# Substitutions in a minibinder against ribosomal protein L9

The target was 50S ribosomal protein L9 from an Oscillospiraceae bacterium.

Target sequence: MAVEADNAALNELKNREEAAAHHKKEEIAAANETAARLDGKTVEIKAKAGAGGKLFGSVTSKEIAAEIKNTLGIEIDRKKMQVADIKNFGEYTAEIKLYHGITAKLTVKVSE

Starting minibinder: SPERERRERFVKNAIAILRELFGEKAVRAFLKVVKKNAGKPTDRFLSLLAKAFRPLLYLFSNQ

Structure prediction before any mutation:
């Protein structure tokens, strides 16, 4: 009978929607908790520079993410990080998109 | 101040999310937690607010 198949299909759709809603709430909560721990923090990266203060290498989002994990114990997706090219000593702002509407701003201090 | 900016940014974003999803009742519940913890150091304040935020997502989602 088509009615029984329709009921089973409706129940499965409900279950998938409830699981998706639960997953979304978990993502928002996790992003908010990560933002609370990460936003406004400073990480330091030691680098060497040549004549004129230009760095011998570059400081990339990979190195910044590694330092965040090492010093703060937080794993982030480096693809979600936005930061200017770091070619000199100084302080830079890295912006990390944790979820739509939830970002954390981090200061990256490059010295020595 | 950098600490004031951290507090304000977190609270503003949390309020925007709760208002969008559940309306003013959820916002008012969250603001009570904000006021209760306003005197704490910033890291403690933000940690407690993040912890309080999670159950609000579930409390109001069934209404």

Every structure and binding outcome here was computed, and none was measured.

## 1. Arginine 6 to serine

The arginine 6 to serine mutant was predicted to be less able to bind than its parent, the best design so far. In the binder's first helix, Arg6 had hydrogen-bonded to the backbone of target Asp39 and rested against Gly40, despite the like charge of Lys41 nearby. The mutant could not be placed reliably, but serine was probably too short to reach that loop.

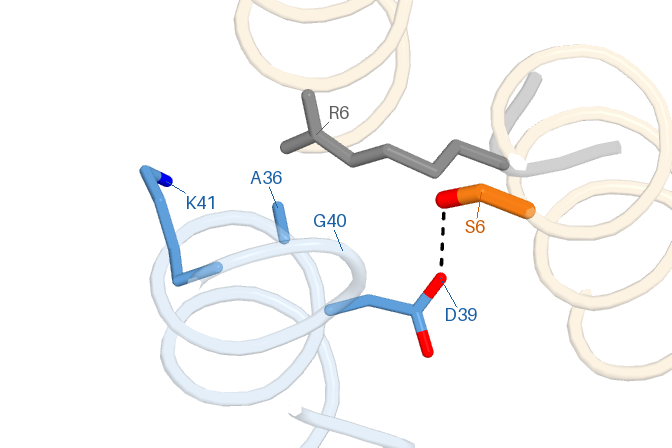
Arginine 6 to serine, with the old side chain gray, the new one orange, and target Ala36, Asp39, Gly40 and Lys41 blue. Only one of the repeated predictions is pictured each time, with dashes for its possible hydrogen bonds; the discussion ignores those that don't recur across predictions.

## 2. Asparagine 13 to tyrosine and serine 61 to glutamine

Combining asparagine 13 to tyrosine with serine 61 to glutamine gave a far weaker predicted binder than the parent. Asn13 had only grazed target Gly101, while Ser61, at the end of the third helix, had hydrogen-bonded to target Lys25. No dependable complex emerged. Either larger side chain might have crowded the interface, and their effects could not be separated.

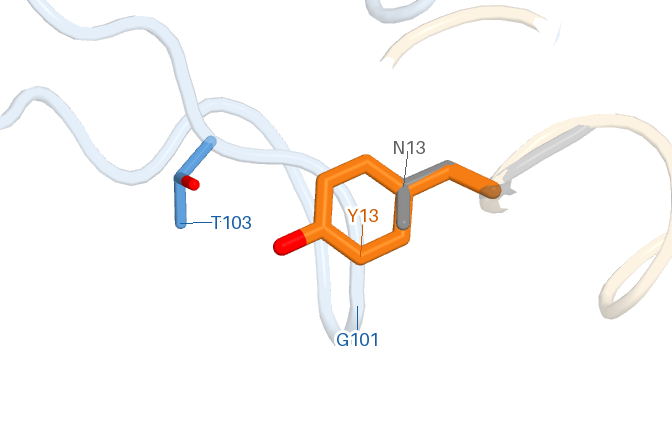
Asparagine 13 to tyrosine near target Gly101 and Thr103, with the mutant overlaid on the parent's pose.

## 3. Alanine 50 to glycine

Once alanine 50 to glycine was in the sequence, computed affinity was much lower. The methyl group of Ala50, in the third helix, had sat against target Glu33, and without it the binder's position was uncertain. Glycine also makes a backbone more flexible, so the cost may have come from a looser helix as well as lost packing.

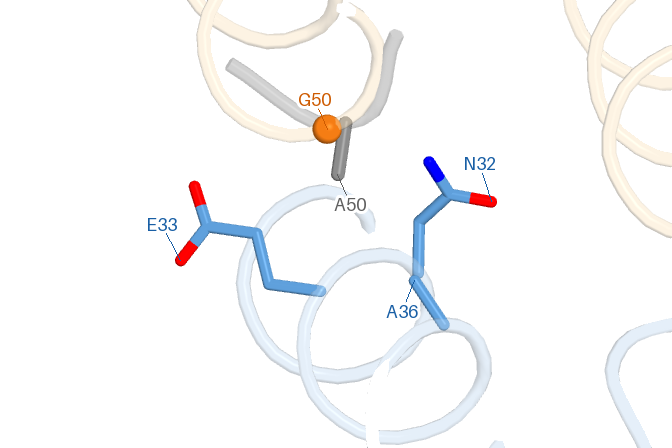
Alanine 50 to glycine beside target Asn32, Glu33 and Ala36.

## 4. Arginine 54 to phenylalanine

The next substitution was arginine 54 to phenylalanine, and a severe impairment of predicted binding followed. From the third helix, Arg54 had lain over target Ala29 and formed salt bridges with Glu26 and Glu33, which flank it on the same helical face. The mutant had no convincing binding mode, plausibly because a neutral ring offers little to those carboxylates.

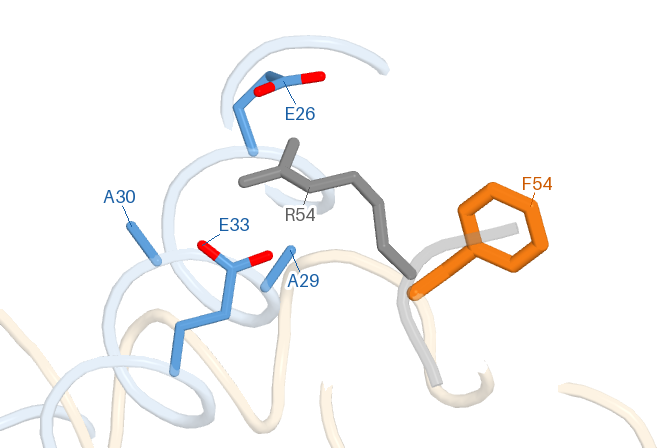
Arginine 54 to phenylalanine, superposed on the parent's pose, with target Glu26, Ala29, Ala30 and Glu33.

## 5. Proline 55 to tyrosine

When the binder took on proline 55 to tyrosine, its modelled engagement was greatly enhanced, and this mutant became the parent. Neither residue made a lasting target contact, so direct interactions did not explain the gain. Elsewhere, binder Arg6 acquired a hydrogen bond to the backbone of target Ala36, and binder Asp43 a salt bridge with target Lys41. Proline lacks the amide hydrogen that helical bonding needs, so replacing it may have let the third helix seat better.

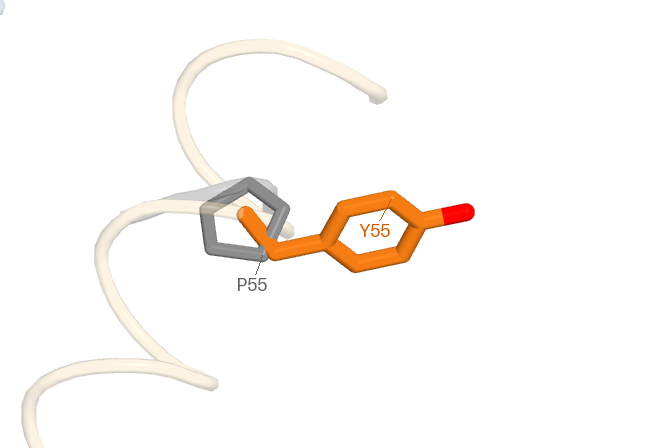
Proline 55 to tyrosine, with no target residue near enough to be shown.

## 6. Arginine 9 to lysine and phenylalanine 53 to threonine

Arginine 9 to lysine together with phenylalanine 53 to threonine was predicted to leave the binder far less able to bind. Arg9 had formed a salt bridge with target Asp39, and Phe53 had covered target Ile28 and Asn32. The mutant's placement was unreliable. Lysine kept the charge while threonine gave up much nonpolar surface, which made position 53 the likelier cause, though the pair could not establish that.

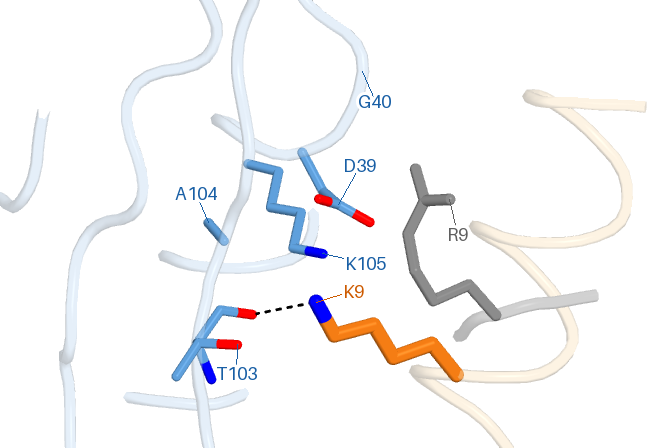
Arginine 9 to lysine among target Asp39, Gly40, Thr103, Ala104 and Lys105.

## 7. Leucine 46 to isoleucine and serine 61 to glutamate

The mutant carrying leucine 46 to isoleucine and serine 61 to glutamate was a much weaker binder than the parent in the prediction. Leu46 had brushed target Ala36, and Ser61 had leaned on target Lys25. Glutamate might have paired with that lysine, but no trustworthy complex was found. Isoleucine's branching close to the helical backbone or glutamate's size and charge could each have contributed.

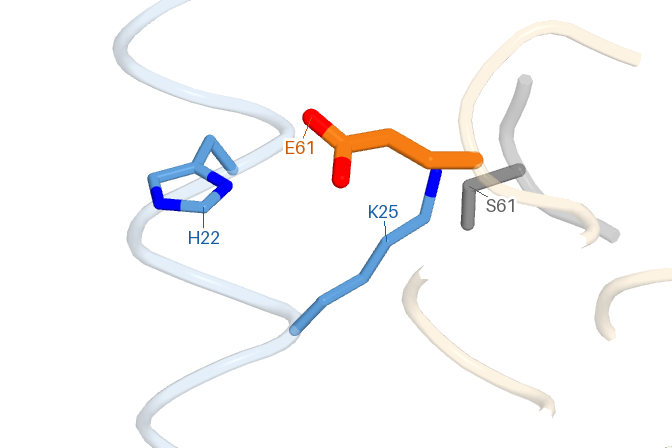
Serine 61 to glutamate next to target His22 and Lys25.

## 8. Phenylalanine 53 to asparagine

With phenylalanine 53 to asparagine in the sequence, expected affinity fell steeply. The ring had packed against target Ile28 and Asn32, and the mutant found no well-defined position. This time the substitution stood alone. A small polar amide was presumably a poor replacement for a broad hydrophobic face beside an isoleucine, which also fitted the earlier result with threonine.

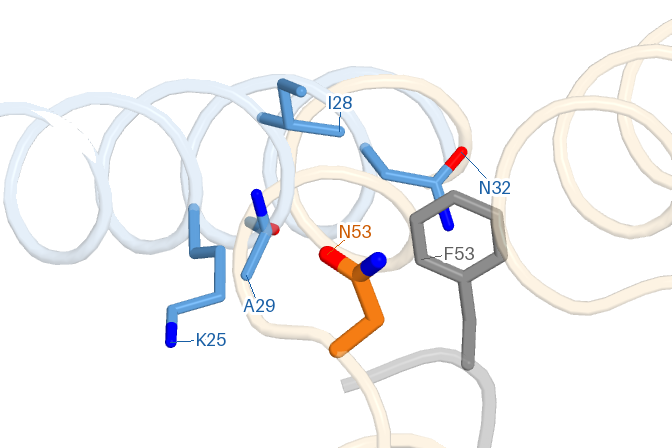
Phenylalanine 53 to asparagine, laid over the parent's pose, with target Lys25, Ile28, Ala29 and Asn32.

## 9. Arginine 6 to threonine

The binder was changed by arginine 6 to threonine, and predicted binding was heavily impaired. In this parent, Arg6 had hydrogen-bonded to the backbones of target Ala36 and Asp39 while lying against Gly40. The mutant's orientation was unresolved. Like serine, threonine removed the like charge near target Lys41, but any such relief was apparently outweighed by the loss of reach.

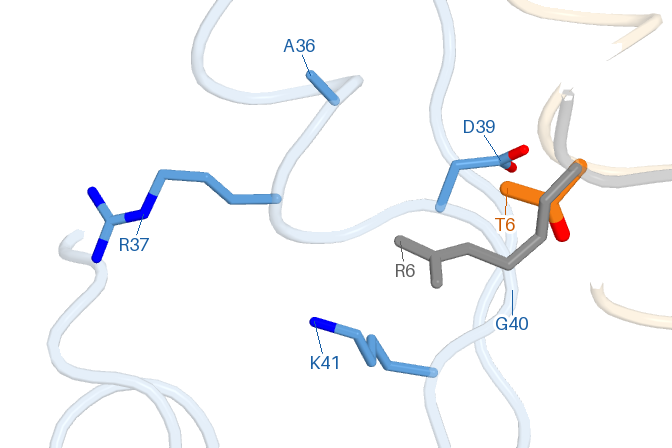
Arginine 6 to threonine, overlaid on the parent's pose, with target Ala36, Asp39, Gly40 and Lys41.

## 10. Alanine 14 to asparagine

On taking alanine 14 to asparagine, the binder was predicted to engage the target better, and the substitution was carried forward. Ala14, in the first helix, had made no persistent contact, whereas Asn14 hydrogen-bonded to target Asn32. Binder Phe10 also picked up packing with target Ala35, as did binder Leu57 with target Lys25. The amide seemed just long enough to reach a polar partner that alanine had left unused.

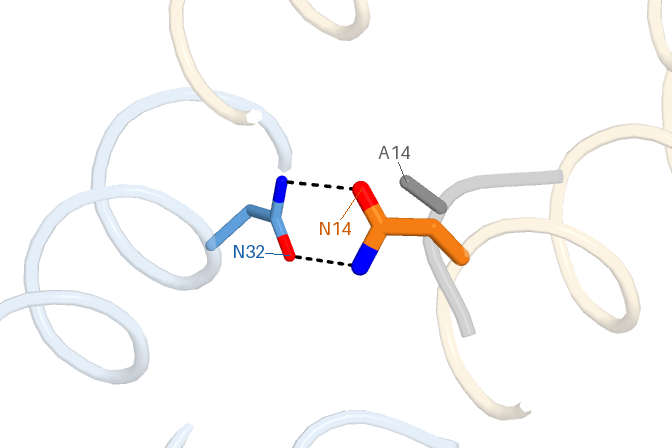
Alanine 14 to asparagine opposite target Asn32.

## 11. Phenylalanine 22 to tyrosine

The phenylalanine 22 to tyrosine mutant was predicted to be about as able to bind as the parent, and it was not kept. Phe22, in the first helix, had no consistent contact with the target, and Tyr22 only skimmed target Lys25. At the rim of the interface, the added hydroxyl appeared to have little to gain or disturb.

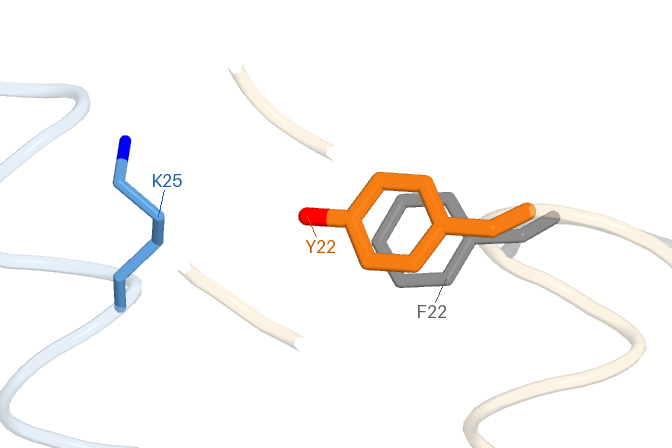
Phenylalanine 22 to tyrosine near target Lys25.

## 12. Leucine 57 to alanine

The leucine 57 to alanine mutant was modelled as a weaker binder than the parent. Leu57 had nestled among target Lys25, Ile28 and Ala29, while alanine kept just a glancing contact with Lys25. Since alanine suits a helix well, the likely cost was the hydrophobic packing lost when the side chain was shortened.

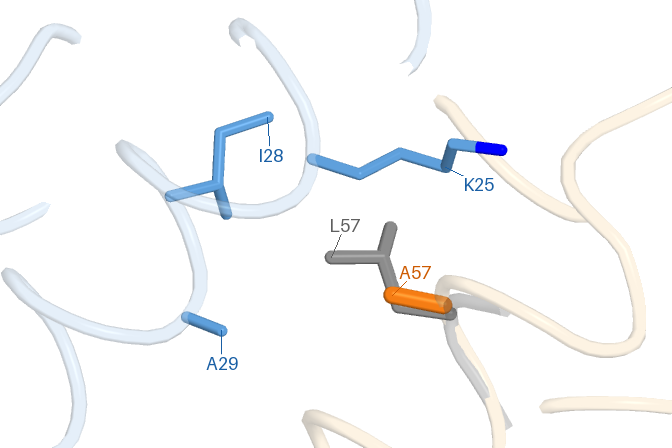
Leucine 57 to alanine facing target Lys25, Ile28 and Ala29.

## 13. Arginine 6 to tyrosine and asparagine 13 to glutamine

Once arginine 6 to tyrosine and asparagine 13 to glutamine were both in the sequence, predicted affinity was higher, and this mutant became the parent. Tyr6 gave up arginine's hydrogen bond to the target Asp39 backbone but lay against Asp39, Gly40 and Lys105, bringing bulk without a positive charge near Lys41.

Asn13 had hardly reached target Gly101 and Thr103. Gln13, one methylene longer, met Ile102 and hydrogen-bonded to both the backbone and side chain of Thr103. Binder Arg9 gained similar bonds to Thr103, although it came near the like charge of target Lys105. A firmer hold on this strand may explain the gain, but neither substitution could be credited alone.

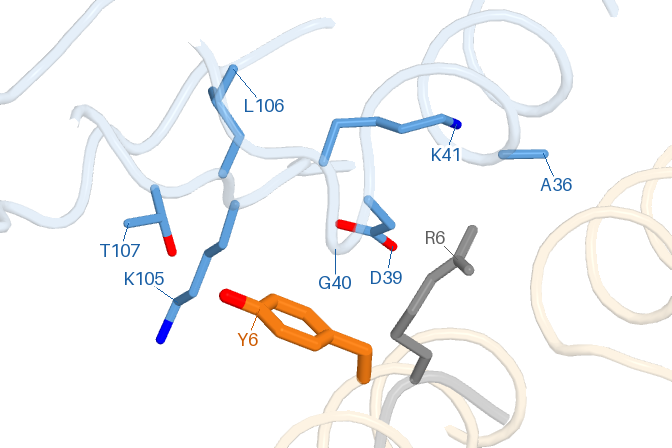
Arginine 6 to tyrosine with target Asp39, Gly40, Lys41 and Lys105 among the surrounding residues.

## 14. Phenylalanine 10 to proline and arginine 54 to histidine

The substitutions here were phenylalanine 10 to proline and arginine 54 to histidine, and a large loss of computed binding followed. Phe10 had covered target Asn32, Ala35 and Ala36, while Arg54 had bridged Glu26 and Glu33. The mutant could not be positioned with confidence. Both changes were suspect, since proline could distort the first helix, and histidine is shorter than arginine and usually neutral.

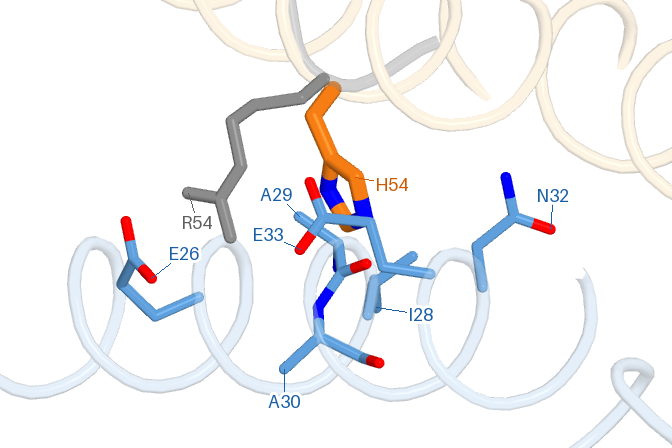
Arginine 54 to histidine, superposed on the parent's pose, with target Glu26, Ala29 and Glu33 among the residues shown.

## 15. Phenylalanine 10 to tryptophan

When the binder took on phenylalanine 10 to tryptophan, its expected engagement was badly impaired. Trp10 still lay against target Asn32 and Ala36 but lost phenylalanine's contact with Ala35. That modest difference hardly accounted for so large a fall. Perhaps the wider indole could not settle as closely onto this stretch of target helix.

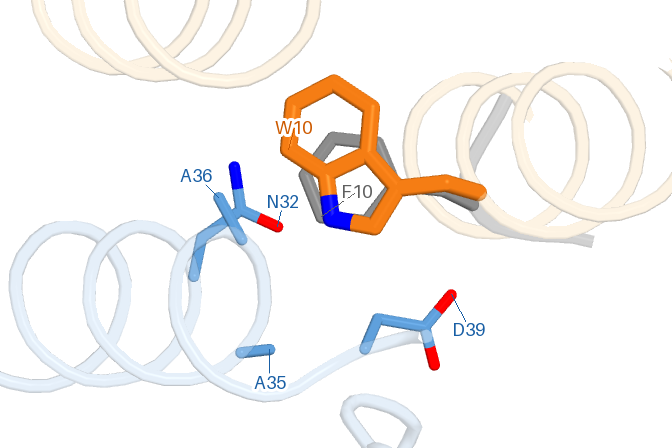
Phenylalanine 10 to tryptophan against target Asn32, Ala35, Ala36 and Asp39.

## 16. Glutamine 13 to phenylalanine

Glutamine 13 to phenylalanine was predicted to leave the binder much less able to bind. Gln13 had touched target Ile102 and hydrogen-bonded to Thr103. The binder now shifted, and Phe13 lay against target Ala35, Ala36 and Asp39 instead. Binder Tyr6 lost target Gly40 and Lys105, and binder Arg9 lost its bond to the Thr103 backbone. A bulky ring seemed unable to stand in for the amide at this strand, consistent with the earlier tyrosine mutant.

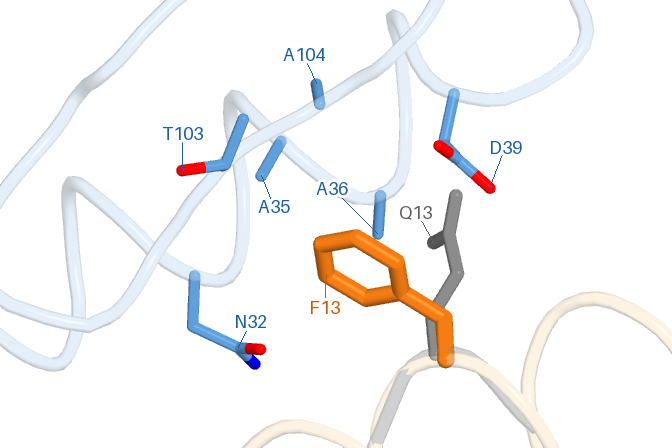
Glutamine 13 to phenylalanine, with the parent overlaid on the mutant's pose, near target Ala35, Ala36, Asp39 and Thr103.

## 17. Phenylalanine 53 to isoleucine and arginine 54 to tyrosine

The mutant with phenylalanine 53 to isoleucine and arginine 54 to tyrosine was a far weaker predicted binder than the parent. Ile53 lost target Ile28 and only grazed Asn32, while Tyr54 kept Ala29 but not the salt bridges to Glu26 and Glu33. Binder Tyr58 also lost its packing with target Lys25 and its hydrogen bond to Glu26. New contacts from binder Ile17 to target Ile28 and from binder Ser61 to target Lys25 evidently did not compensate. The loss could not be divided between the substitutions.

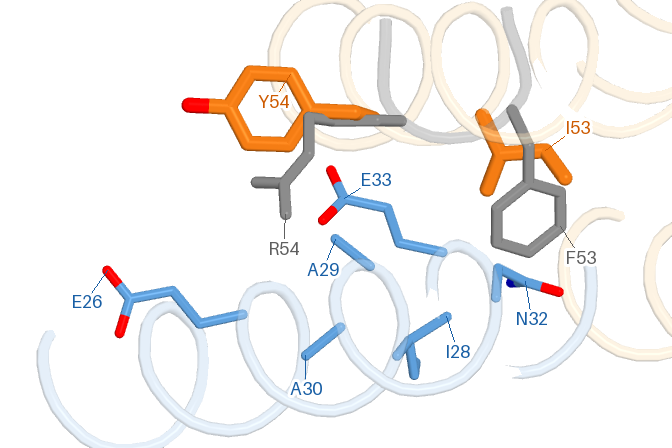
Arginine 54 to tyrosine and phenylalanine 53 to isoleucine along target Glu26, Ile28, Ala29, Asn32 and Glu33.

## 18. Arginine 54 to methionine

With arginine 54 to methionine in place, modelled affinity was far lower. Methionine resembles arginine's long, flexible stem, and it preserved the packing against target Ala29, but the salt bridges to Glu26 and Glu33 were gone. This was the clearest sign that the charged tip mattered, and it agreed with the phenylalanine, histidine and tyrosine mutants.

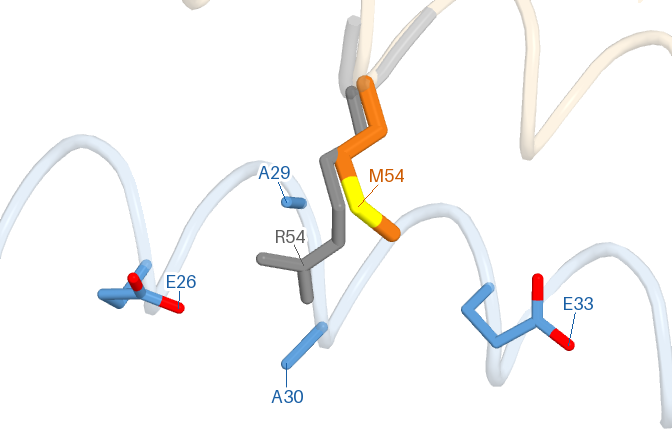
Arginine 54 to methionine over target Glu26, Ala29, Ala30 and Glu33.

## 19. Phenylalanine 10 to tyrosine

The binder was changed by phenylalanine 10 to tyrosine, with essentially no net effect on predicted binding, so the parent stayed. Tyr10 retained the contacts with target Asn32, Ala35 and Ala36 and added hydrogen bonds to the backbone and side chain of Asn32. Those bonds may only have repaid the cost of taking the hydroxyl out of water. Unlike tryptophan, tyrosine kept the ring size that seemed to fit here.

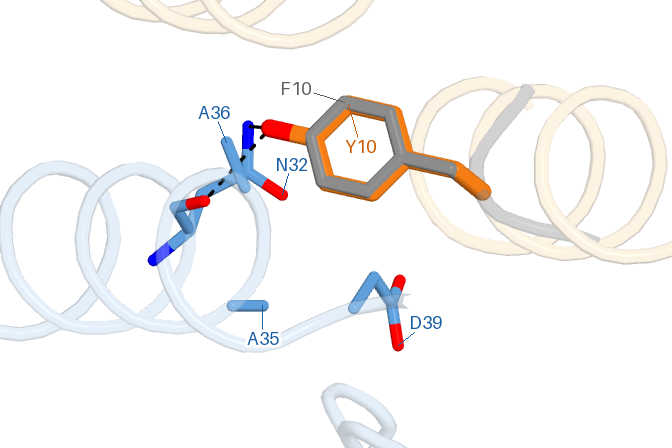
Phenylalanine 10 to tyrosine beside target Asn32, Ala35, Ala36 and Asp39.

## The best design and what the target wanted

The best design came from mutant 13 and carried proline 55 to tyrosine, alanine 14 to asparagine, arginine 6 to tyrosine and asparagine 13 to glutamine. It was predicted to bind far better than the starting minibinder, with a confidently modelled interface.

Final sequence: SPEREYRERFVKQNIAILRELFGEKAVRAFLKVVKKNAGKPTDRFLSLLAKAFRYLLYLFSNQ

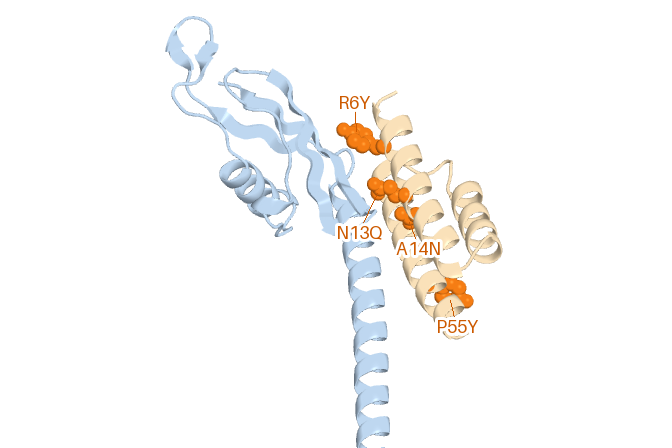
The whole final complex, with the target pale blue, the binder pale orange and the side chains that differ from the start as orange spheres.

Along the target helix, the predictions favored arginine at binder position 54, pairing with Glu26 and Glu33, amid close hydrophobic packing. That meant alanine at 50 against target Glu33, phenylalanine at 53 and leucine at 57 over Ile28, and phenylalanine or tyrosine at 10 over Asn32, Ala35 and Ala36. Asparagine at 14 added a polar link to target Asn32. Away from direct contact, tyrosine was much preferred to proline at 55.

At the target's loop and strand, the predictions favored reach: a large side chain at binder position 6 against Asp39 and Gly40, and glutamine at 13 bonding to Thr103, with Tyr6 and Gln13 introduced only as a pair. Binder Arg9 linked target Asp39 and Thr103, though it was never changed alone. Binder Ile17, Asp43 and Tyr58 also made contacts but went untested.

The predictions argued against short side chains at 6, tryptophan at 10, aromatic rings at 13, glycine at 50, smaller residues at 53 or 57, and any loss of the positive charge at 54.